Designing a minibinder against a Crp/Fnr family regulator

The binder covers a mostly helical surface on a Crp/Fnr family transcriptional regulator from Bacteroidota. One long helix runs through the site, presenting tyrosines and aliphatic side chains among charged and polar ones, with aromatic residues from neighbouring helices on its flanks.

The target sequence is: MVDPLEAYIRARISPNDTQLTDVLSAFVTRKVRRGEMLLQAGEVCQYCYFVAKGCIQVFVSTNGGTETSRDFVFENNWLTDIYGFANQQASQEFFRAVEPTVVRAIHRDQFGRMQQQVPQFEQIYRQILEQSYATTVYRVNTFMALDALDRVRWLMQHQPRILSRLSNKLVASYLGISPETLSRLKARL

The starting minibinder, 66 residues long, is: MKKIKNPSDFLKFLKENGIDLEEIIRKSGGVFTEEDIEKLVKIFRKVNDSKEQVLIHKFLEELLFS

Predicted structure:
């Protein structure tokens, strides 16, 4: 059985055995039930999460109670409140498991310690930032100018895992359309 | 390269690297081409400071989600 976090670390940095042990020991394993929150709006995010299994939804809630999905984080990807974690500022976002999920969580204090003790650990932080940035860039057309059909087409080309793994309700909340509209548009493609 | 501290610095950095957000909005109403997307993804790696990367991420989110 391969530890997904260990595999991730080895593929991106070349730690010696002591460094690898120190990095892996800085994480705790957390089982997260479907519907369980890892972060609620108003809280300061204290962790970076590596998703070993499952999926975490990032969303905001409007005054009318409508939930708008901003991201879905699947296996072998990271989740944190980029600005809030770095600057200890309250989040405007919620993190919720949409299926049974296992994360490897590192507290901010341990994250800082690893950055100091294992110089190449900074490369992991840069990967976290780059991945989150790229996700935001790929969202640009789905939020800005594309009509509903072209949003679905764009998603199929660039984030097909969202369509294949998630319910129409969740995908619709990501695209800003109704589940009925999404179902109709998927039939045309 | 000047340090990126605010949205104006970010927009200047993008323009120096071939991405003029104001022009994209004016020309196409905000539809980014595949080439524009590739450029946006790639220029992030040119920033050598993680604190600047955090700010750049925040500035991009403010432009898109505000």

All structures and outcomes here come from computed predictions of the interface, not from binding measurements. Each mutant is made from the best design so far, the template, and compared with it. The binder engages mainly through its third and fourth helices and the loops leading into them. Residues named below with numbers up to 66 are the binder's, and those from 70 upward are the target's.

The first mutant combines V54→K and L64→F in the fourth helix. V54 sits among the target's I82, Y83, A86 and L129, while L64 lies against T136, V140 and M144. The pair is predicted to weaken binding greatly. No reliable complex emerges, and a likely cause is the cost of burying lysine's charge in a hydrophobic patch.

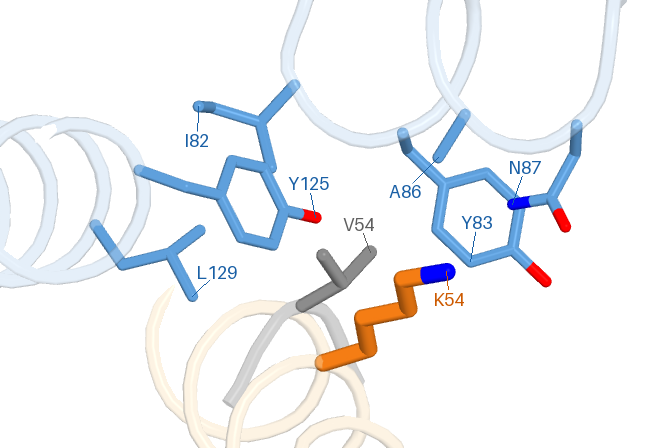
V54→K beside target I82, Y83, A86 and L129, with the old side chain gray, the new one orange and target residues blue. Throughout, dashed lines are the polar contacts of just the one model drawn; some don't hold up in repeat predictions, and the text doesn't count them.

G29→Y and F32→W alter the loop before the third helix. G29 grazes A145, and F32 rests on V140 with a backbone hydrogen bond to N141. This mutant comes out far behind in the prediction. The tyrosine finds no stable partner, and although tryptophan still reaches V140, nearby E34 and I37 lose the target's H158 and W154. The added bulk probably displaces this end of the binder.

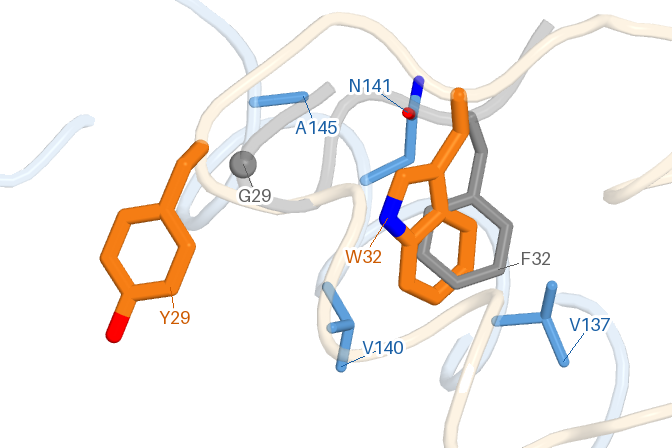
F32→W and G29→Y with target V137, V140, N141 and A145.

V31→Y replaces a loop residue touching A145 and L146, and F44→L a third-helix ring lying across L129, E130 and Y133. Together they are predicted to be strongly deleterious. Y31 reaches N141, L146 and W154, but L44 keeps only Y133, and binder L40 and V41 come off V137. Either change could be unseating the third helix.

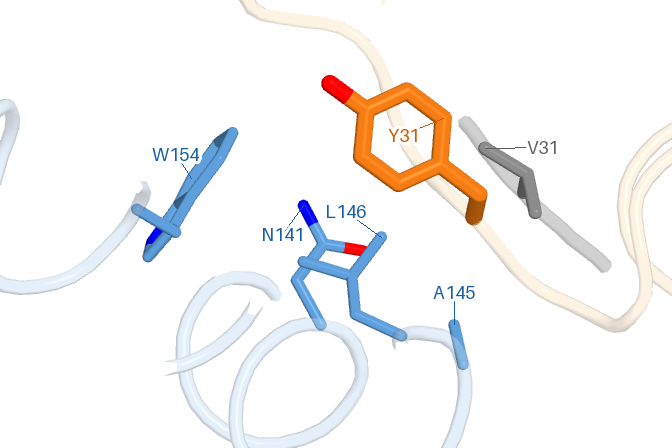
V31→Y with target N141, A145, L146 and W154.

Next come G30→T, F44→W and F65→I. G30 brushes N141, M144 and A145, F44 covers L129, E130 and Y133, and F65 meets R70 and F143. The combination is predicted to diminish binding. W44 keeps the old ring's partners and T30 stays peripheral, whereas I65 makes only glancing contacts, so looser packing at the binder's C terminus may contribute.

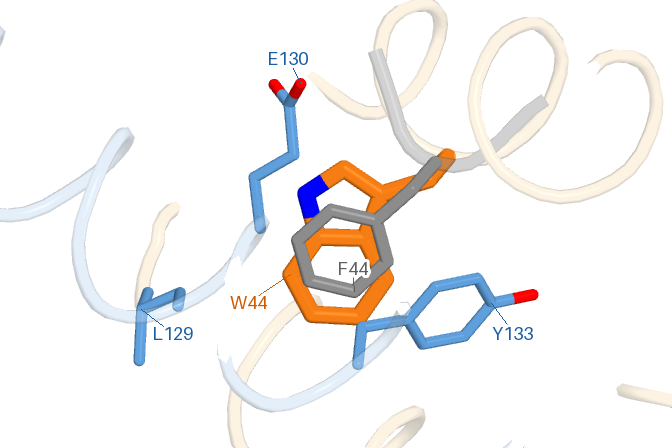
F44→W with target L129, E130 and Y133.

S50→T and E61→K both lie in the fourth helix. S50 hydrogen-bonds to E122 and touches Y125, while E61 sits near the target's similarly charged E93. This mutant is predicted to strengthen binding and becomes the template. T50 gives up the hydrogen bond but nestles against Y125, R126 and L129, and K61 forms a salt bridge with E93, despite having R70 nearby. Turning repulsion into attraction is a plausible reason, though threonine's extra methyl may also help.

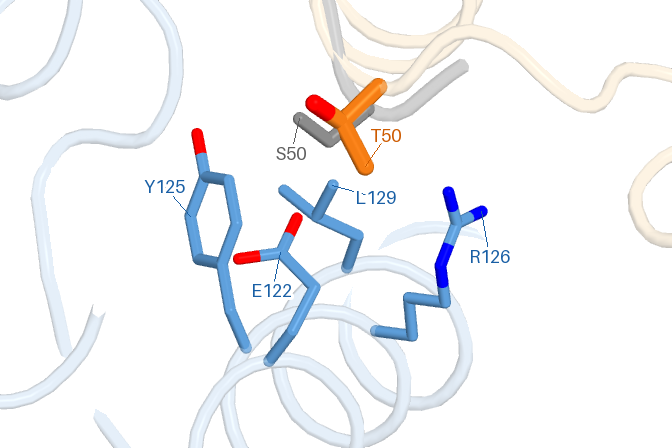
S50→T with target E122, Y125, R126 and L129.

H57→N and K58→S change the middle of that helix. H57 lies against I82, S132 and Y133, hydrogen-bonding to T136 and the S132 backbone, and K58 leans on Y83. The pair is predicted to be neutral, and the template stays. N57 retains I82 and Y133 with rearranged hydrogen bonds, and S58 still touches Y83, so the smaller residues seem to do comparable work.

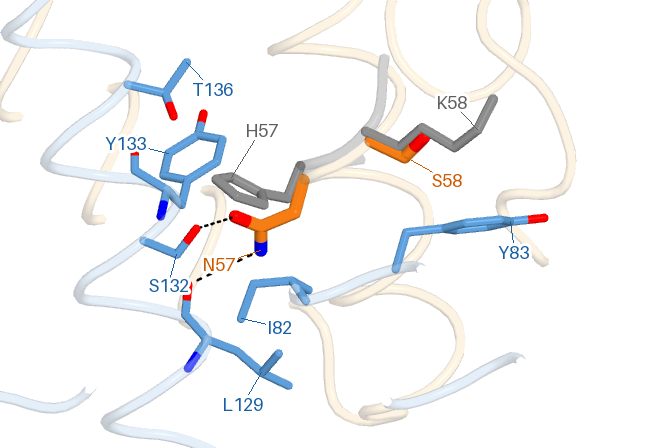
H57→N and K58→S with target I82, Y83, S132, Y133 and T136.

V31→Y returns alongside F44→R and V47→W. V31 contacts A145 and L146, F44 spans L129, E130 and Y133, and V47 only skims R126 from the loop between the helices. The mutant is predicted to diminish binding sharply. There is no dependable pose to interpret, though charge on a packing surface and bulk in two loops are all suspects.

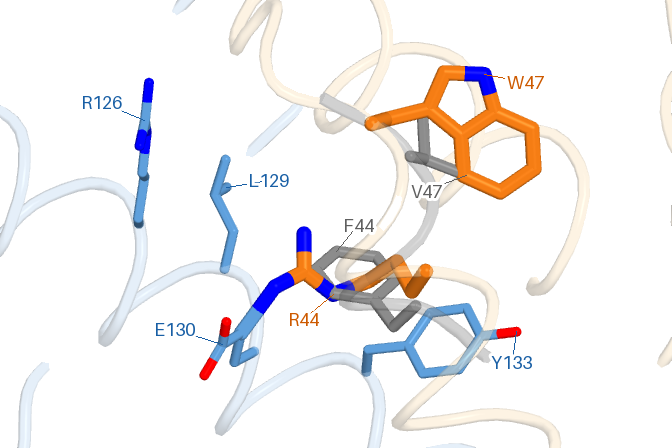
F44→R and V47→W with target R126, L129, E130 and Y133.

Another mutant carries V31→S, K61→V and L64→E. V31 sits on A145 and L146, K61 pairs with E93, and L64 now contacts R139, V140, F143 and M144. It comes out behind in the prediction. S31 and V61 hardly reach the target and E64 has no lasting contact, so the loss probably reflects some mix of missing hydrophobic packing and the broken salt bridge.

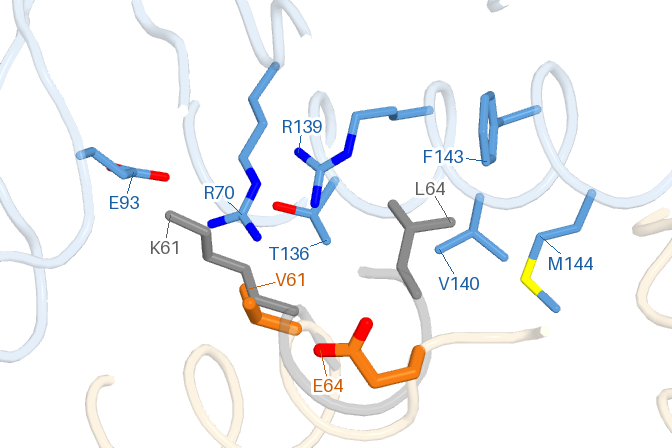
L64→E and K61→V with target R70, E93, V140, F143 and M144.

F32→Y adds a hydroxyl to the ring on V140, while Q53→S shortens a fourth-helix residue lightly touching R126 and L129. These changes are predicted to weaken binding substantially. Y32 keeps the same contacts and S53 gains a hydrogen bond to R126, although binder N48 and T50 lose that arginine. The contacts do not readily explain so large a drop.

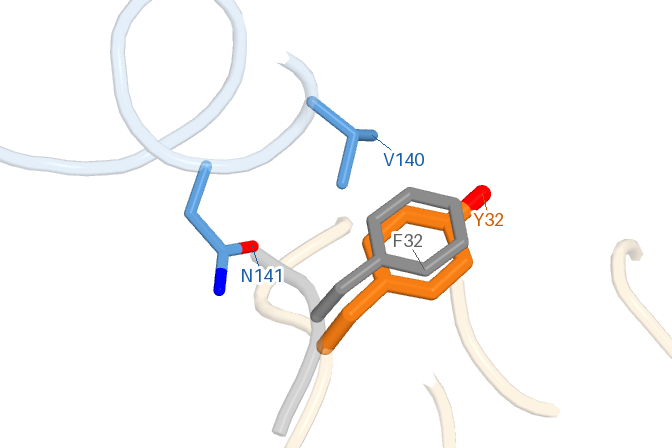
F32→Y with target V140 and N141.

F32→Y is then combined with R45→Y and F65→A. F32 rests on V140, third-helix R45 forms a salt bridge with E130, and F65 touches R70, R139 and F143. The set is predicted to be highly deleterious. Y32 loses the backbone bond to N141, Y45 touches E130 without pairing charges, and A65 disengages. Any of these could matter, though tyrosine at 32 is common to both this mutant and the previous one.

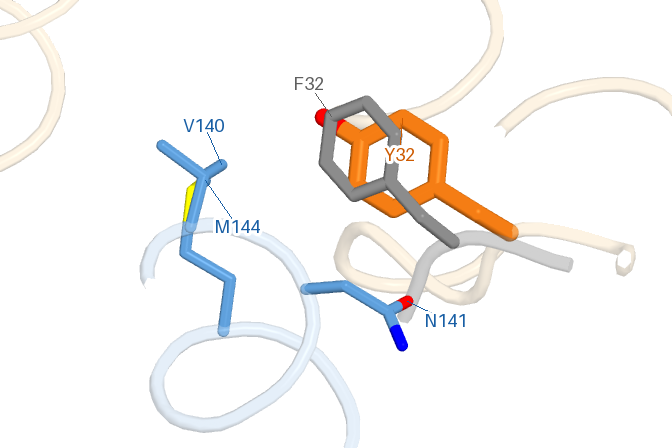
F32→Y with target V140, N141 and M144.

V41→I enlarges a third-helix residue on A134, V137 and Y138, and V54→A trims the one among I82, Y83, A86 and L129. The mutant comes out about level in the prediction and is not kept. I41 holds A134 and Y138, while A54 makes only faint contact. Unless the changes offset each other, the patch around position 54 apparently need not be tightly filled.

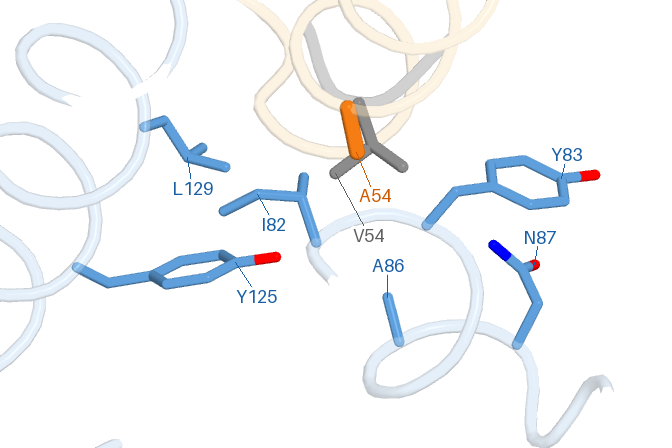
V54→A with target I82, Y83, A86 and L129.

I37→S, F44→H and N48→S run along the third helix into the following loop. I37 contacts V137, Y138 and W154, F44 covers L129, E130 and Y133, and N48 makes a backbone hydrogen bond to R126. The trio is predicted to boost binding and is carried forward. S37 keeps only Y138, while H44 and S48 preserve their predecessors' contacts. A polar ring may suit the neighbourhood of E130, but the contacts leave the gain unexplained.

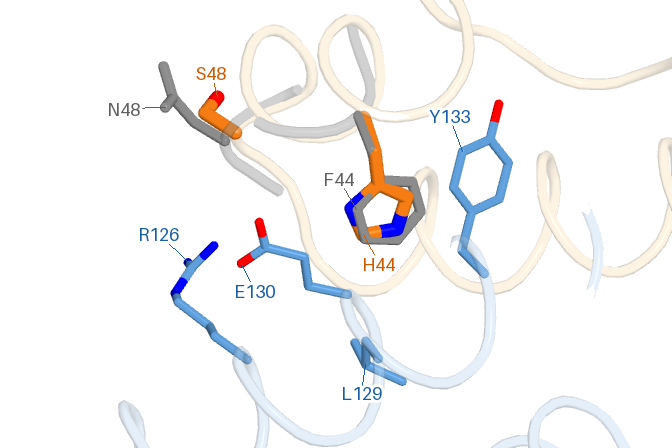
F44→H and N48→S with target R126, L129, E130 and Y133.

E34→D, L40→V and R45→K each shorten a third-helix side chain. E34 touches W154 and hydrogen-bonds to H158, L40 engages Y133 and V137, and R45 pairs with E130. This mutant is predicted to weaken binding. V40 keeps both neighbours, but D34 loses W154, and K45 touches E130 without the salt bridge. Reach may therefore matter even when charge is conserved.

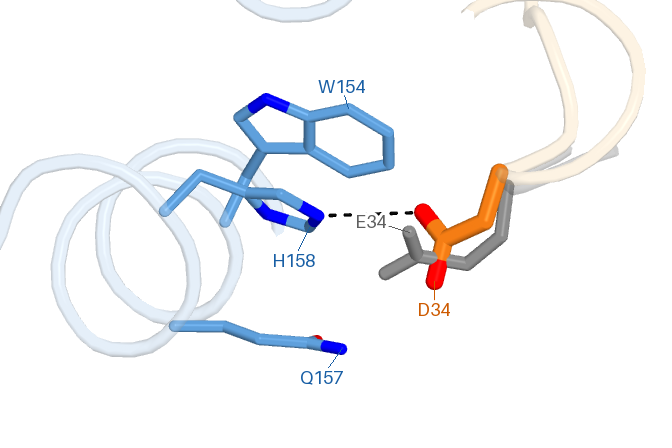
E34→D with target W154, Q157 and H158.

F32→L replaces the loop's ring on V140, and I56→M a fourth-helix residue on Y133. The mutant comes out ahead in the prediction and takes over as the template. L32 retains V140 and the backbone bond to N141, M56 only brushes Y133, and binder V31 regains its contact with L146. The loop may settle more comfortably, but neither change can be credited alone.

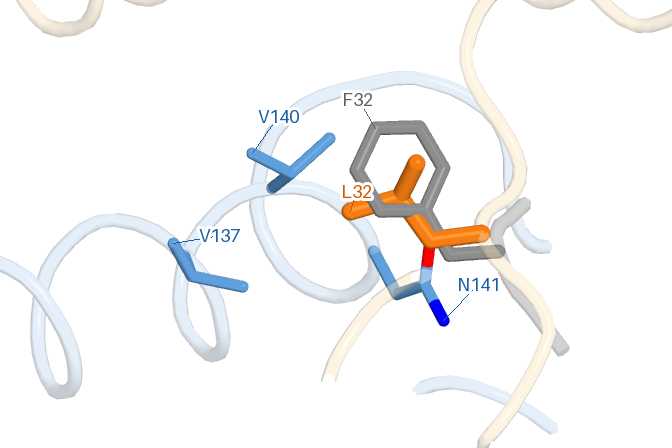
F32→L with target V137, V140 and N141.

L32→F and L64→F exchange two leucines that share V140, with L64 also touching R139, F143 and M144. The pair is predicted to be neutral, leaving the template unchanged. F32 adds V137, while F64 keeps only V140. Both rings may be tolerated, or their effects may cancel. This also points to V54→K as the likelier problem in the first mutant.

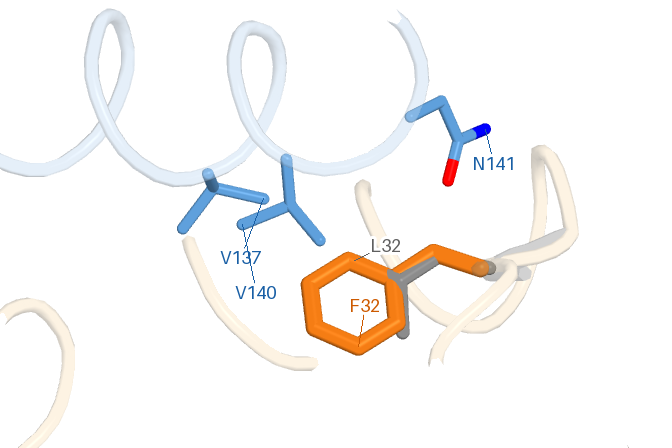
L32→F with target V137, V140 and N141.

The best design carries F32→L, I37→S, F44→H, N48→S, S50→T, I56→M and E61→K. It comes out far ahead of the start in the prediction, with a confidently modelled interface. Its sequence is: MKKIKNPSDFLKFLKENGIDLEEIIRKSGGVLTEEDSEKLVKIHRKVSDTKEQVLMHKFLKELLFS

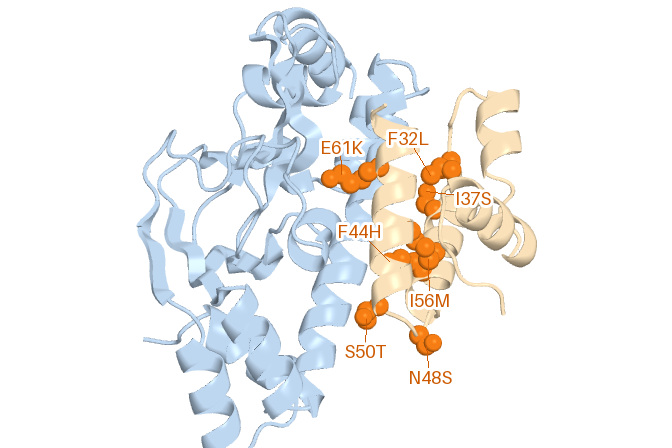
The final complex, with the target pale blue, the binder pale orange and side chains that differ from the start as orange spheres.

Against this target, the predictions favor a hydrophobic face edged with polar partners, though every preference is inferred from combined changes. Binder V31 covers A145 and L146, leucine or phenylalanine at 32 sits on V140, and L40, V41 and L60 gather around V137. A small nonpolar residue at 54 faces I82 and Y83, while L64 and F65 cover the region around F143. Near Y133, histidine or phenylalanine suits position 44, and histidine or asparagine suits 57. At the edges, the favored arrangement has T50 on Y125, E34 reaching H158, R45 paired with E130 and K61 with E93.

The predictions disfavor combinations that put charge at 54 or 64, tyrosine at 31, tyrosine or tryptophan at 32, or leucine, tryptophan or arginine at 44. They also disfavor those that remove the ring at 65 or break either salt bridge.